# Side-chain preferences of a minibinder against a YgiT-type zinc finger protein

The binding site on the YgiT-type zinc finger domain protein from unclassified Candidatus Bathyarchaeota poses a mixed chemical problem. Exposed aromatic and aliphatic groups lie among acidic and basic ones, across loops, strands and helices, so a binder must cover nonpolar surface without stranding charges. Binding was judged throughout from computed structures, and nothing was measured.

Target sequence: MAKCHFCGGEIVKGKKTFTITRGDYHVIIRDIQTDVCSQCEEAYYDPQQGKAIEEILKTLDDQVKRLQTPIPSTKS

Starting design, a helical minibinder of 80 residues: MSLEEKAYIFYAILLEMQDNPELMARKVRRFLRRYGVSSERAERLMELAEEAAEQAERDPKAYERLAWELAKEMARIVMQ

Predicted structure:
């Protein structure tokens, strides 16, 4: 039976809402199917889920920055 | 499972704790204690975690870079 790396609690299948607030946006991803520690509620996203979350955040960072940055125009 | 794949498991955890950096640092310390990491190695990794915690609000990109480095070290510890 798998144990949480942080608190030693039992890891069980469950759902987790991933929430993060960054300076320019909020992300809420509901009901991610993942393993969760029954004691401390730490979510153990598998490697594909972790990579997907990273890619989502990178894309948002880039696109939000583009929306906030004036486009330079110096020639005609 | 590769080191990179195991690191992504920890990386997602560290990213989610960006808005609670004090908890992140406490969890990292608990992790190091559970795995019996040497005092010298634990000190170096806690310095990294505390730097990440300091950057969490000020510079989210710096937090990401430091969290990734920390995640890789945590993955190495569990895979040894």

Each mutant carried one substitution in the best design so far and was compared with that design. Residues belong to the binder unless marked as the target's.

## 1. Mutant I13N

I13, in helix 1, rested against target F6, E42 and Y44. With I13N installed, the design was predicted to be an inferior binder. Asparagine hydrogen-bonded to target E42 and the backbone of target A43 but left both aromatic rings, and E16 lost its hydrogen bond to target Y45. The new polar bonds apparently did not repay the lost nonpolar contact.

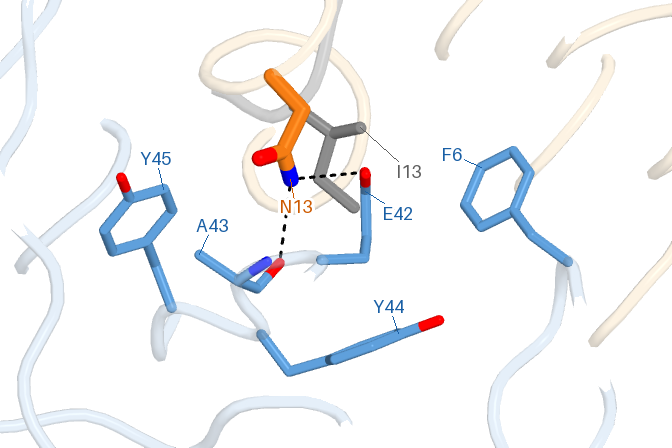
I13N near target F6, E42, A43 and Y44, with the old side chain in gray, the new one in orange and target residues in blue. The close-ups each come from a single predicted structure, whose polar contacts are dashed; the text goes by what most predictions agree on, which may be fewer bonds.

## 2. Mutant I13H

I13H placed an imidazole where isoleucine met target F6, E42 and Y44. The variant seemed, in the models, to bind far less strongly than the starting design. No reliable binding arrangement emerged, so its contacts could not be interpreted. A flat, polar ring may be a poor replacement for a branched hydrocarbon here.

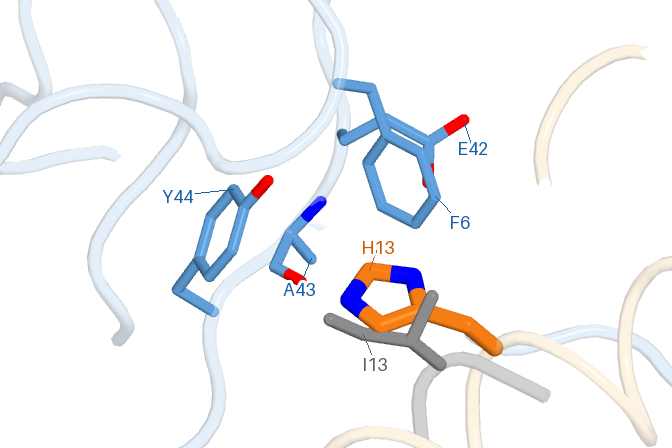
I13H with target F6, E42, A43 and Y44.

## 3. Mutant I13W

I13W put a much larger side chain against the same target patch of F6, E42 and Y44. Predicted binding after the substitution was weaker. Tryptophan touched target F6 and hydrogen-bonded to target E42, but it missed target Y44, and F10 lost contact with target F6. Together, the three substitutions suggested that this position needs a compact shape as well as nonpolar character.

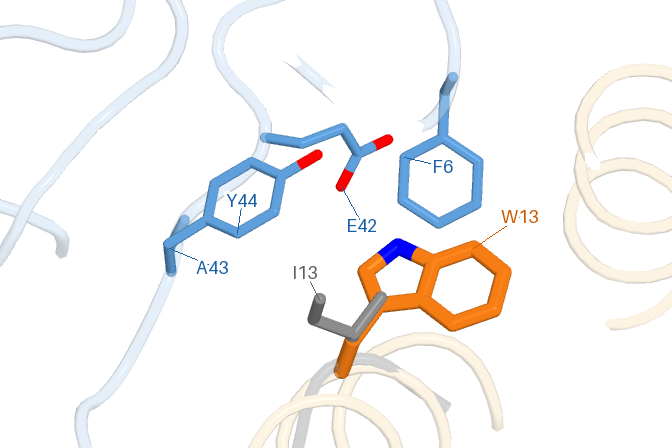
I13W beside target F6, E42, A43 and Y44.

## 4. Mutant F10Y

F10Y added a hydroxyl to the helix 1 ring that lay against target loop residues H5 and F6. For this variant, computed binding deteriorated. Tyrosine hydrogen-bonded to target H5 but no longer touched target F6. The hydrogen bonds from Y35 to target H5 and from R30 to the backbone of target F6 also disappeared, suggesting that the hydroxyl disturbed the fit around the loop.

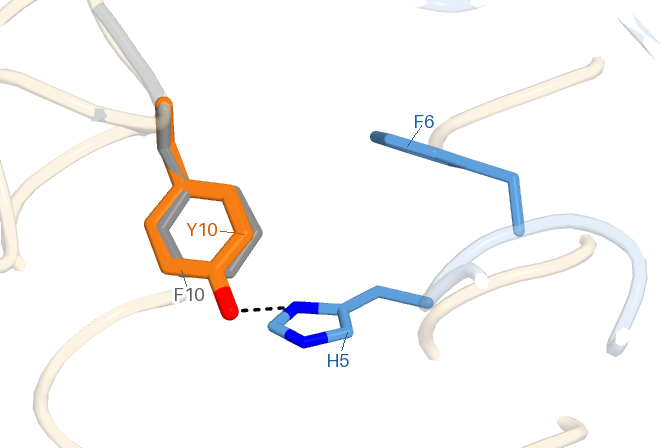
F10Y with target H5 and F6.

## 5. Mutant P60H

P60, in helix 4, only grazed target R22. The predicted affinity conferred by P60H exceeded that of the starting design. Histidine contacted target R22 and D61 and hydrogen-bonded to the latter, while D19 gained contact with target I20 and T21. The longer, polar side chain probably reached charged partners that proline could not engage. P60H was carried forward.

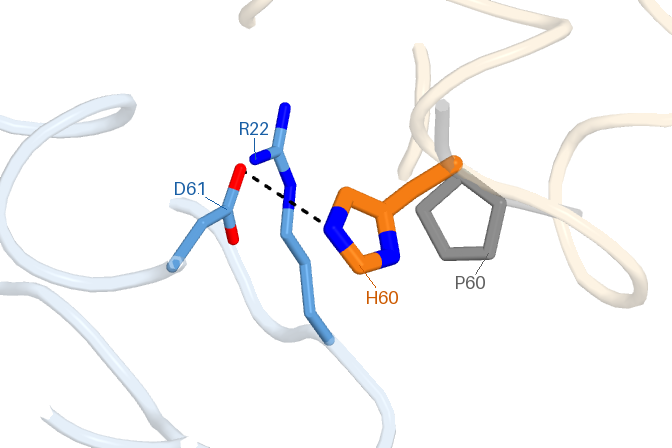
P60H near target R22 and D61.

## 6. Mutant E64Q

E64, in helix 4, formed a salt bridge with target R22 but sat near the like charge of target D61. With E64Q installed, the design was expected to be a roughly equivalent binder. Glutamine hydrogen-bonded to target R22, while Q18 lost its own bond to that residue. Relief of repulsion may have offset the lost attraction. E64 was retained.

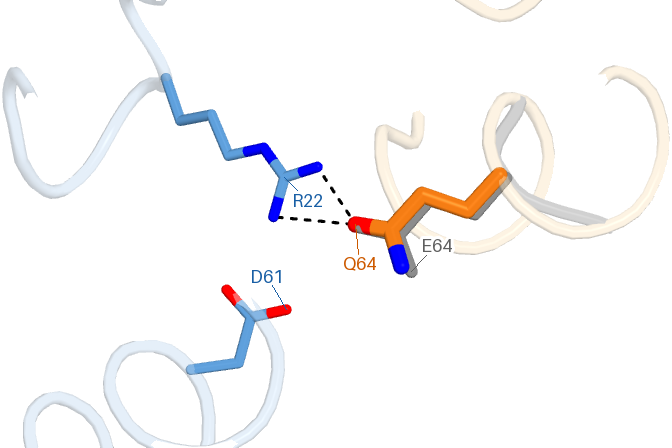
E64Q with target R22 and D61.

## 7. Mutant E16Q

E16, in helix 1, touched target F18 and hydrogen-bonded to target Y45. The E16Q variant appeared, by prediction, to bind less strongly than the best design so far. Glutamine preserved both interactions, although Q18 lost its bond to target R22 and H60 fitted less closely against target D61. The missing charge may have mattered, since E16 had paired with target K16 in the starting model, but that salt bridge was not a constant feature.

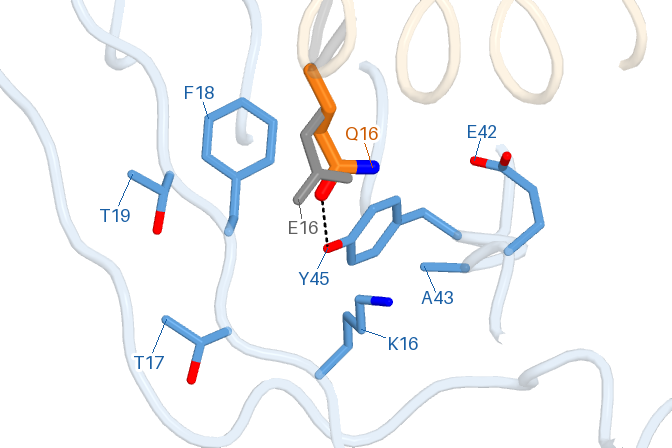
E16Q among target K16, F18, E42 and Y45.

## 8. Mutant E16M

E16M offered a nonpolar chain where glutamate touched target F18 and bonded to target Y45. Modelled binding after this substitution was weaker. Methionine lay against both rings without the hydrogen bond, and the bonds from Y8 to target E54 and from H60 to target D61 were lost. Since glutamine had kept the bond to target Y45 and also fared poorly, the carboxylate itself seemed to be preferred.

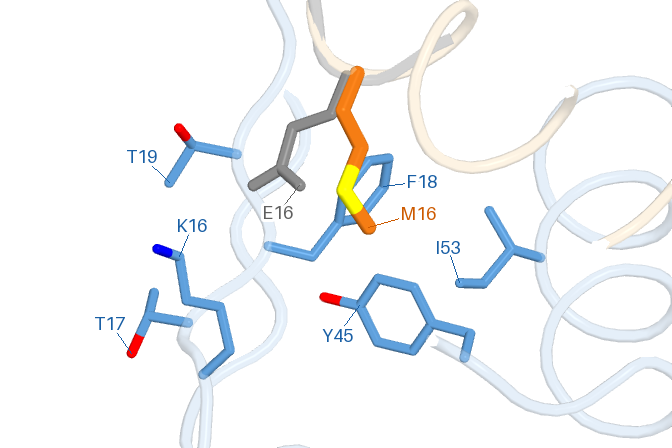
E16M among target K16, F18, Y45 and I53.

## 9. Mutant R34Q

R34, in helix 2, lay against target F6. For the R34Q variant, predicted binding declined. Glutamine hydrogen-bonded to the target backbone at C4 and H5 but gave up the ring. The long arginine side chain probably contributed by covering this exposed aromatic surface.

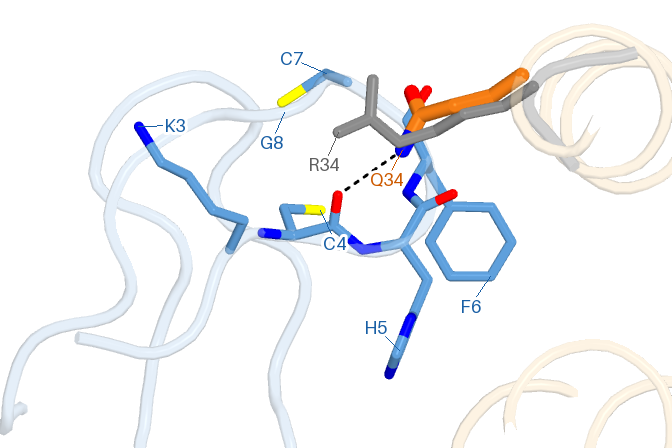
R34Q beside the target loop from K3 to G8.

## 10. Mutant Y8R

Y8, in helix 1, touched target P47 and K51 and hydrogen-bonded to target E54. The computed affinity conferred by Y8R surpassed that of the best design so far. Arginine kept the contact with target P47, left target K51 and formed a salt bridge with target E54. Elsewhere, K6 gained a hydrogen bond to target H5. Replacing a neutral hydrogen bond with a charge pair was the likely benefit, and Y8R was carried forward alongside P60H.

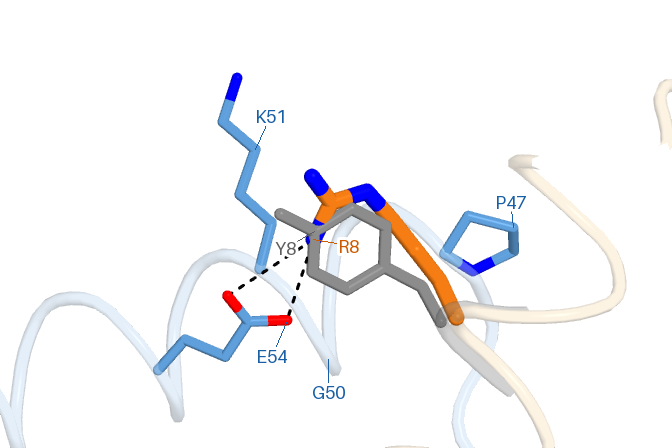
Y8R with target P47, G50, K51 and E54.

## 11. Mutant D19H

D19, in helix 1, met target strand residues I20 and T21 and hydrogen-bonded to the backbone of the latter. With D19H installed, the design was modelled as a poorer binder. Histidine merely brushed target T19, Q18 lost target I20 and R22, and R8 lost target P47. The small aspartate, able to accept a backbone hydrogen bond, probably held this end of the helix against the strand.

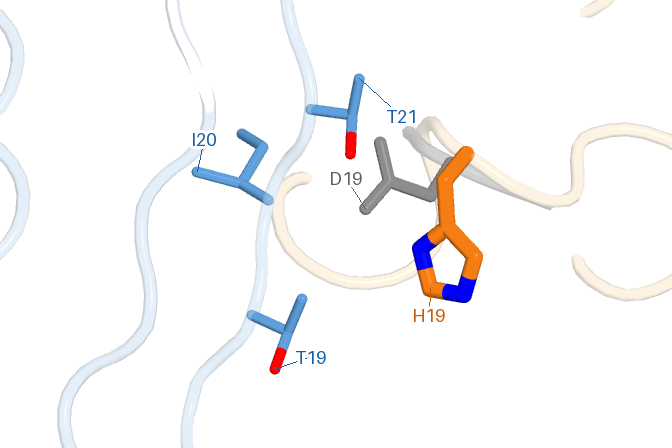
D19H near target T19, I20 and T21.

## 12. Mutant K27L

K27, in helix 2, touched target F6 and formed a salt bridge with target E42. The K27L variant seemed in the predictions to bind less tightly than the best design so far. Leucine still met the ring, but the salt bridge vanished, as did the bond from R30 to the target backbone. Lysine presumably suited the site because its hydrocarbon stem and charged tip served different neighbours.

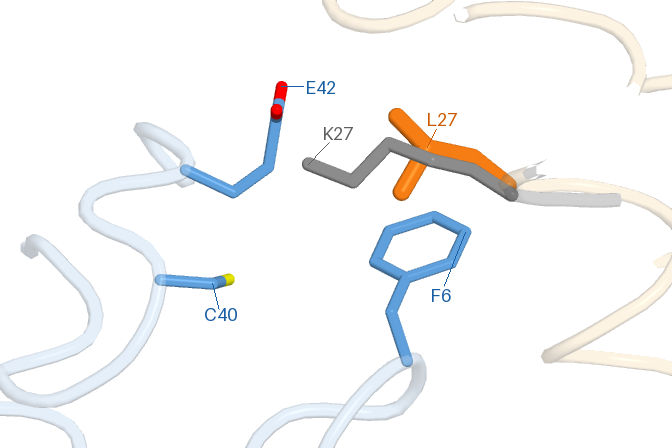
K27L with target F6, C40 and E42.

## 13. Mutant R30M

R30, in helix 2, touched target F6 and C7 and hydrogen-bonded to the backbone of the former. Predicted binding after R30M was about the same. Methionine maintained contact with both residues without that bond, and R34 gained contact with target H5. Covering the loop therefore seemed more important here than charge or hydrogen bonding. R30 was retained.

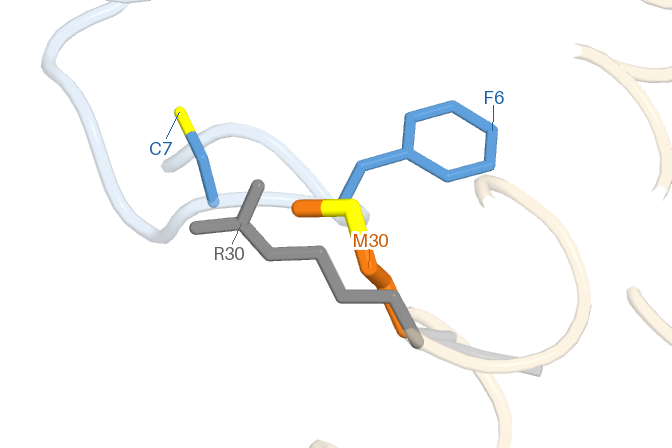
R30M beside target F6 and C7.

## 14. Mutant E5D

E5D shortened an acidic side chain, early in helix 1, that rested on target P47. For this variant, computed binding persisted essentially unchanged. Aspartate still reached the proline, suggesting that the extra length was unnecessary. A salt bridge between E16 and target K16 appeared without evident benefit, and E5 was kept.

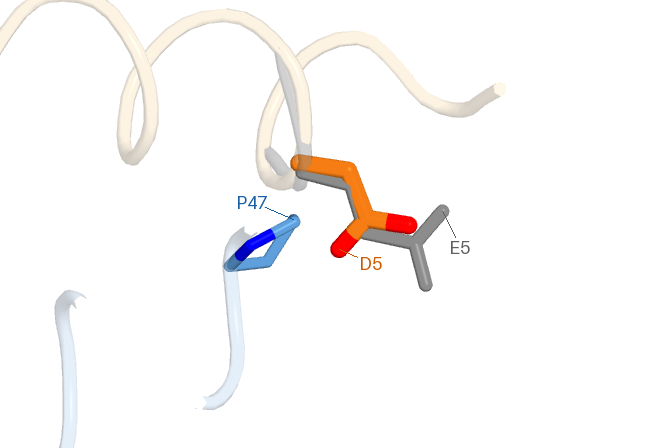
E5D with target P47.

## 15. Mutant Q55E

Q55, in helix 3, had no persistent contact with the target. The expected affinity conferred by Q55E roughly equalled that of the best design so far. Glutamate likewise stayed clear of the target, which probably explained the tolerance. Elsewhere, E16 paired with target K16 and R30 lost its bond to the target backbone. The substitution was not adopted.

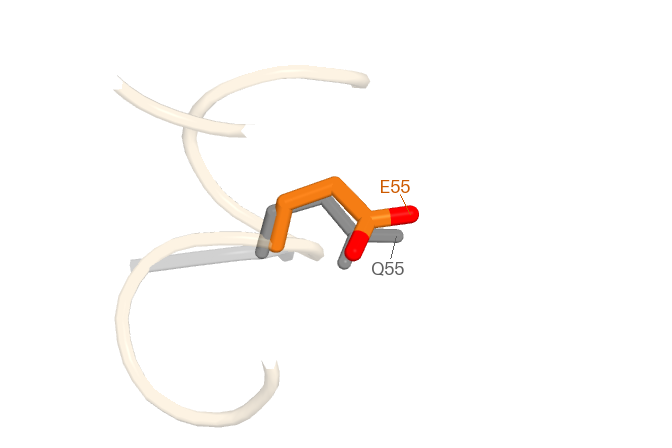
Q55E, with no target residue close enough to be drawn.

## 16. Mutant D19L

D19L introduced a nonpolar residue of similar shape where aspartate touched target I20 and T21 and bonded to the strand backbone. With it installed, the design was predicted to be a far inferior binder. Leucine contacted target T19, I20 and T21 but could not form the hydrogen bond. As with histidine, Q18 lost target I20 and R22, and R8 lost target P47. K61 also approached the like charge of target R22. Both replacements pointed to the backbone bond as an anchor that nonpolar contact could not replace.

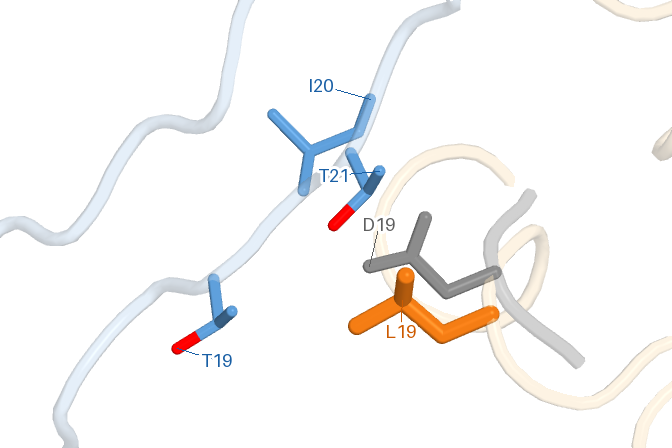
D19L near target T19, I20 and T21.

## 17. Mutant E64D

E64D shortened the acid that bridged to target R22 close to target D61. The modelled variant seemed to bind about as strongly as the best design so far. Aspartate kept the salt bridge and avoided the nearby like charge, yet brought no clear gain. With the glutamine result, this suggested that various polar partners for target R22 would serve. E64 remained.

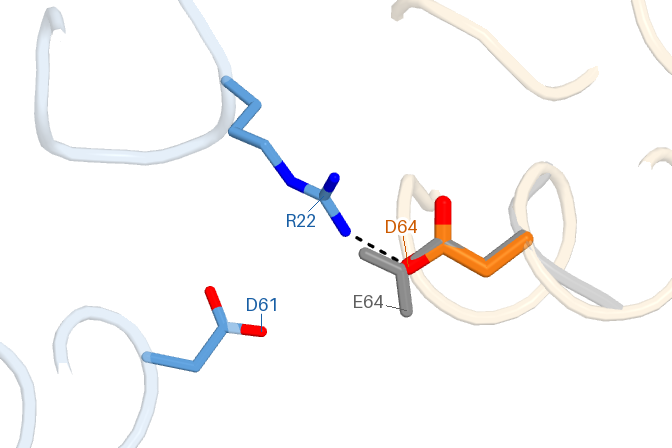
E64D with target R22 and D61.

## 18. Mutant E5R

E5R reversed the charge of the residue lying on target P47. Computed binding after the substitution was much the same. Arginine touched the proline just as glutamate and aspartate had, so this contact appeared indifferent to charge and length. E5 again stayed in place.

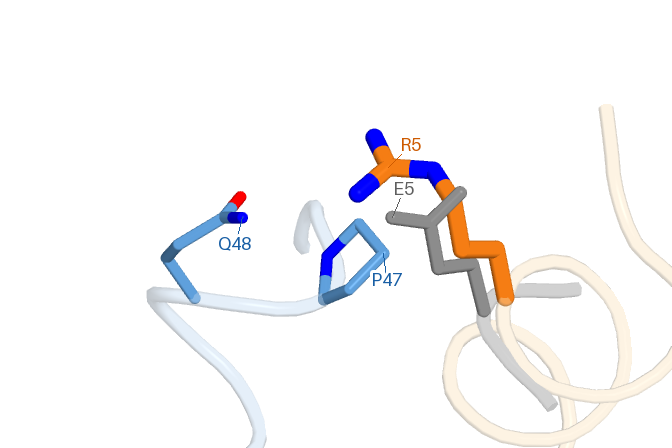
E5R near target P47 and Q48.

## 19. Mutant L15W

L15, in helix 1, lay against L57 of the target helix. For the L15W variant, predicted binding deteriorated sharply. Tryptophan spread across target I53, E54 and L57, but Y11 lost target E54, Q18 lost target I20, and H60 lost its hydrogen bond to target D61. The bulky ring probably displaced neighbouring parts of the interface.

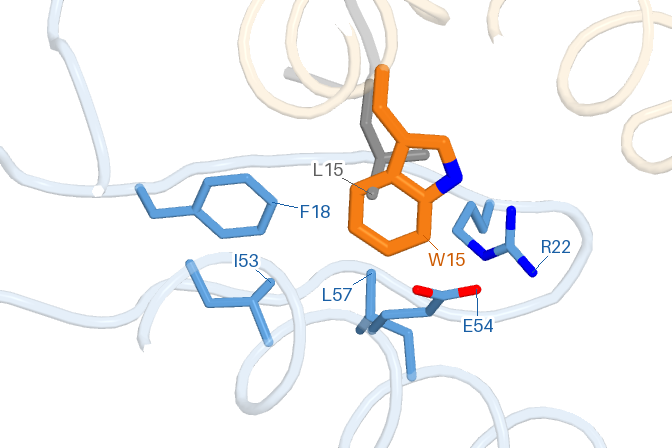
L15W among target F18, R22, I53, E54 and L57.

## The best design and the preferences of the site

The best design overall combined P60H and Y8R. It was predicted to bind far better than the starting design, and its interface was modelled with confidence.

Final sequence: MSLEEKARIFYAILLEMQDNPELMARKVRRFLRRYGVSSERAERLMELAEEAAEQAERDHKAYERLAWELAKEMARIVMQ

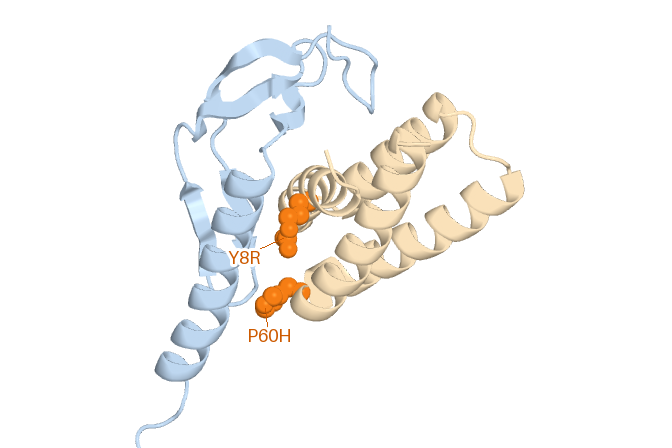
The final complex, with the target in pale blue, the binder in pale orange and side chains that differ from the start as orange spheres.

The predictions favored a close, largely nonpolar cover for target H5 and F6. This called for phenylalanine at binder position 10, a compact branched hydrocarbon at 13 and a long side chain such as arginine at 34. F31, Y35, M74 and V78 completed the cover but were not varied. Against target L57, leucine was preferred to tryptophan at position 15.

Around these contacts, the models favored matched polar groups: arginine at 8 for target E54, lysine at 27 for target E42, histidine at 60 for target D61, glutamate at 16 near target Y45 and K16, and aspartate at 19 for the backbone of target T21. Positions 5, 30, 55 and 64 tolerated the substitutions tried.

The changes to avoid, by these predictions, were bulky rings at 13 and 15, removal of the charges at 16, 19 and 27, and new hydrogen bonds gained at the expense of contact with target F6.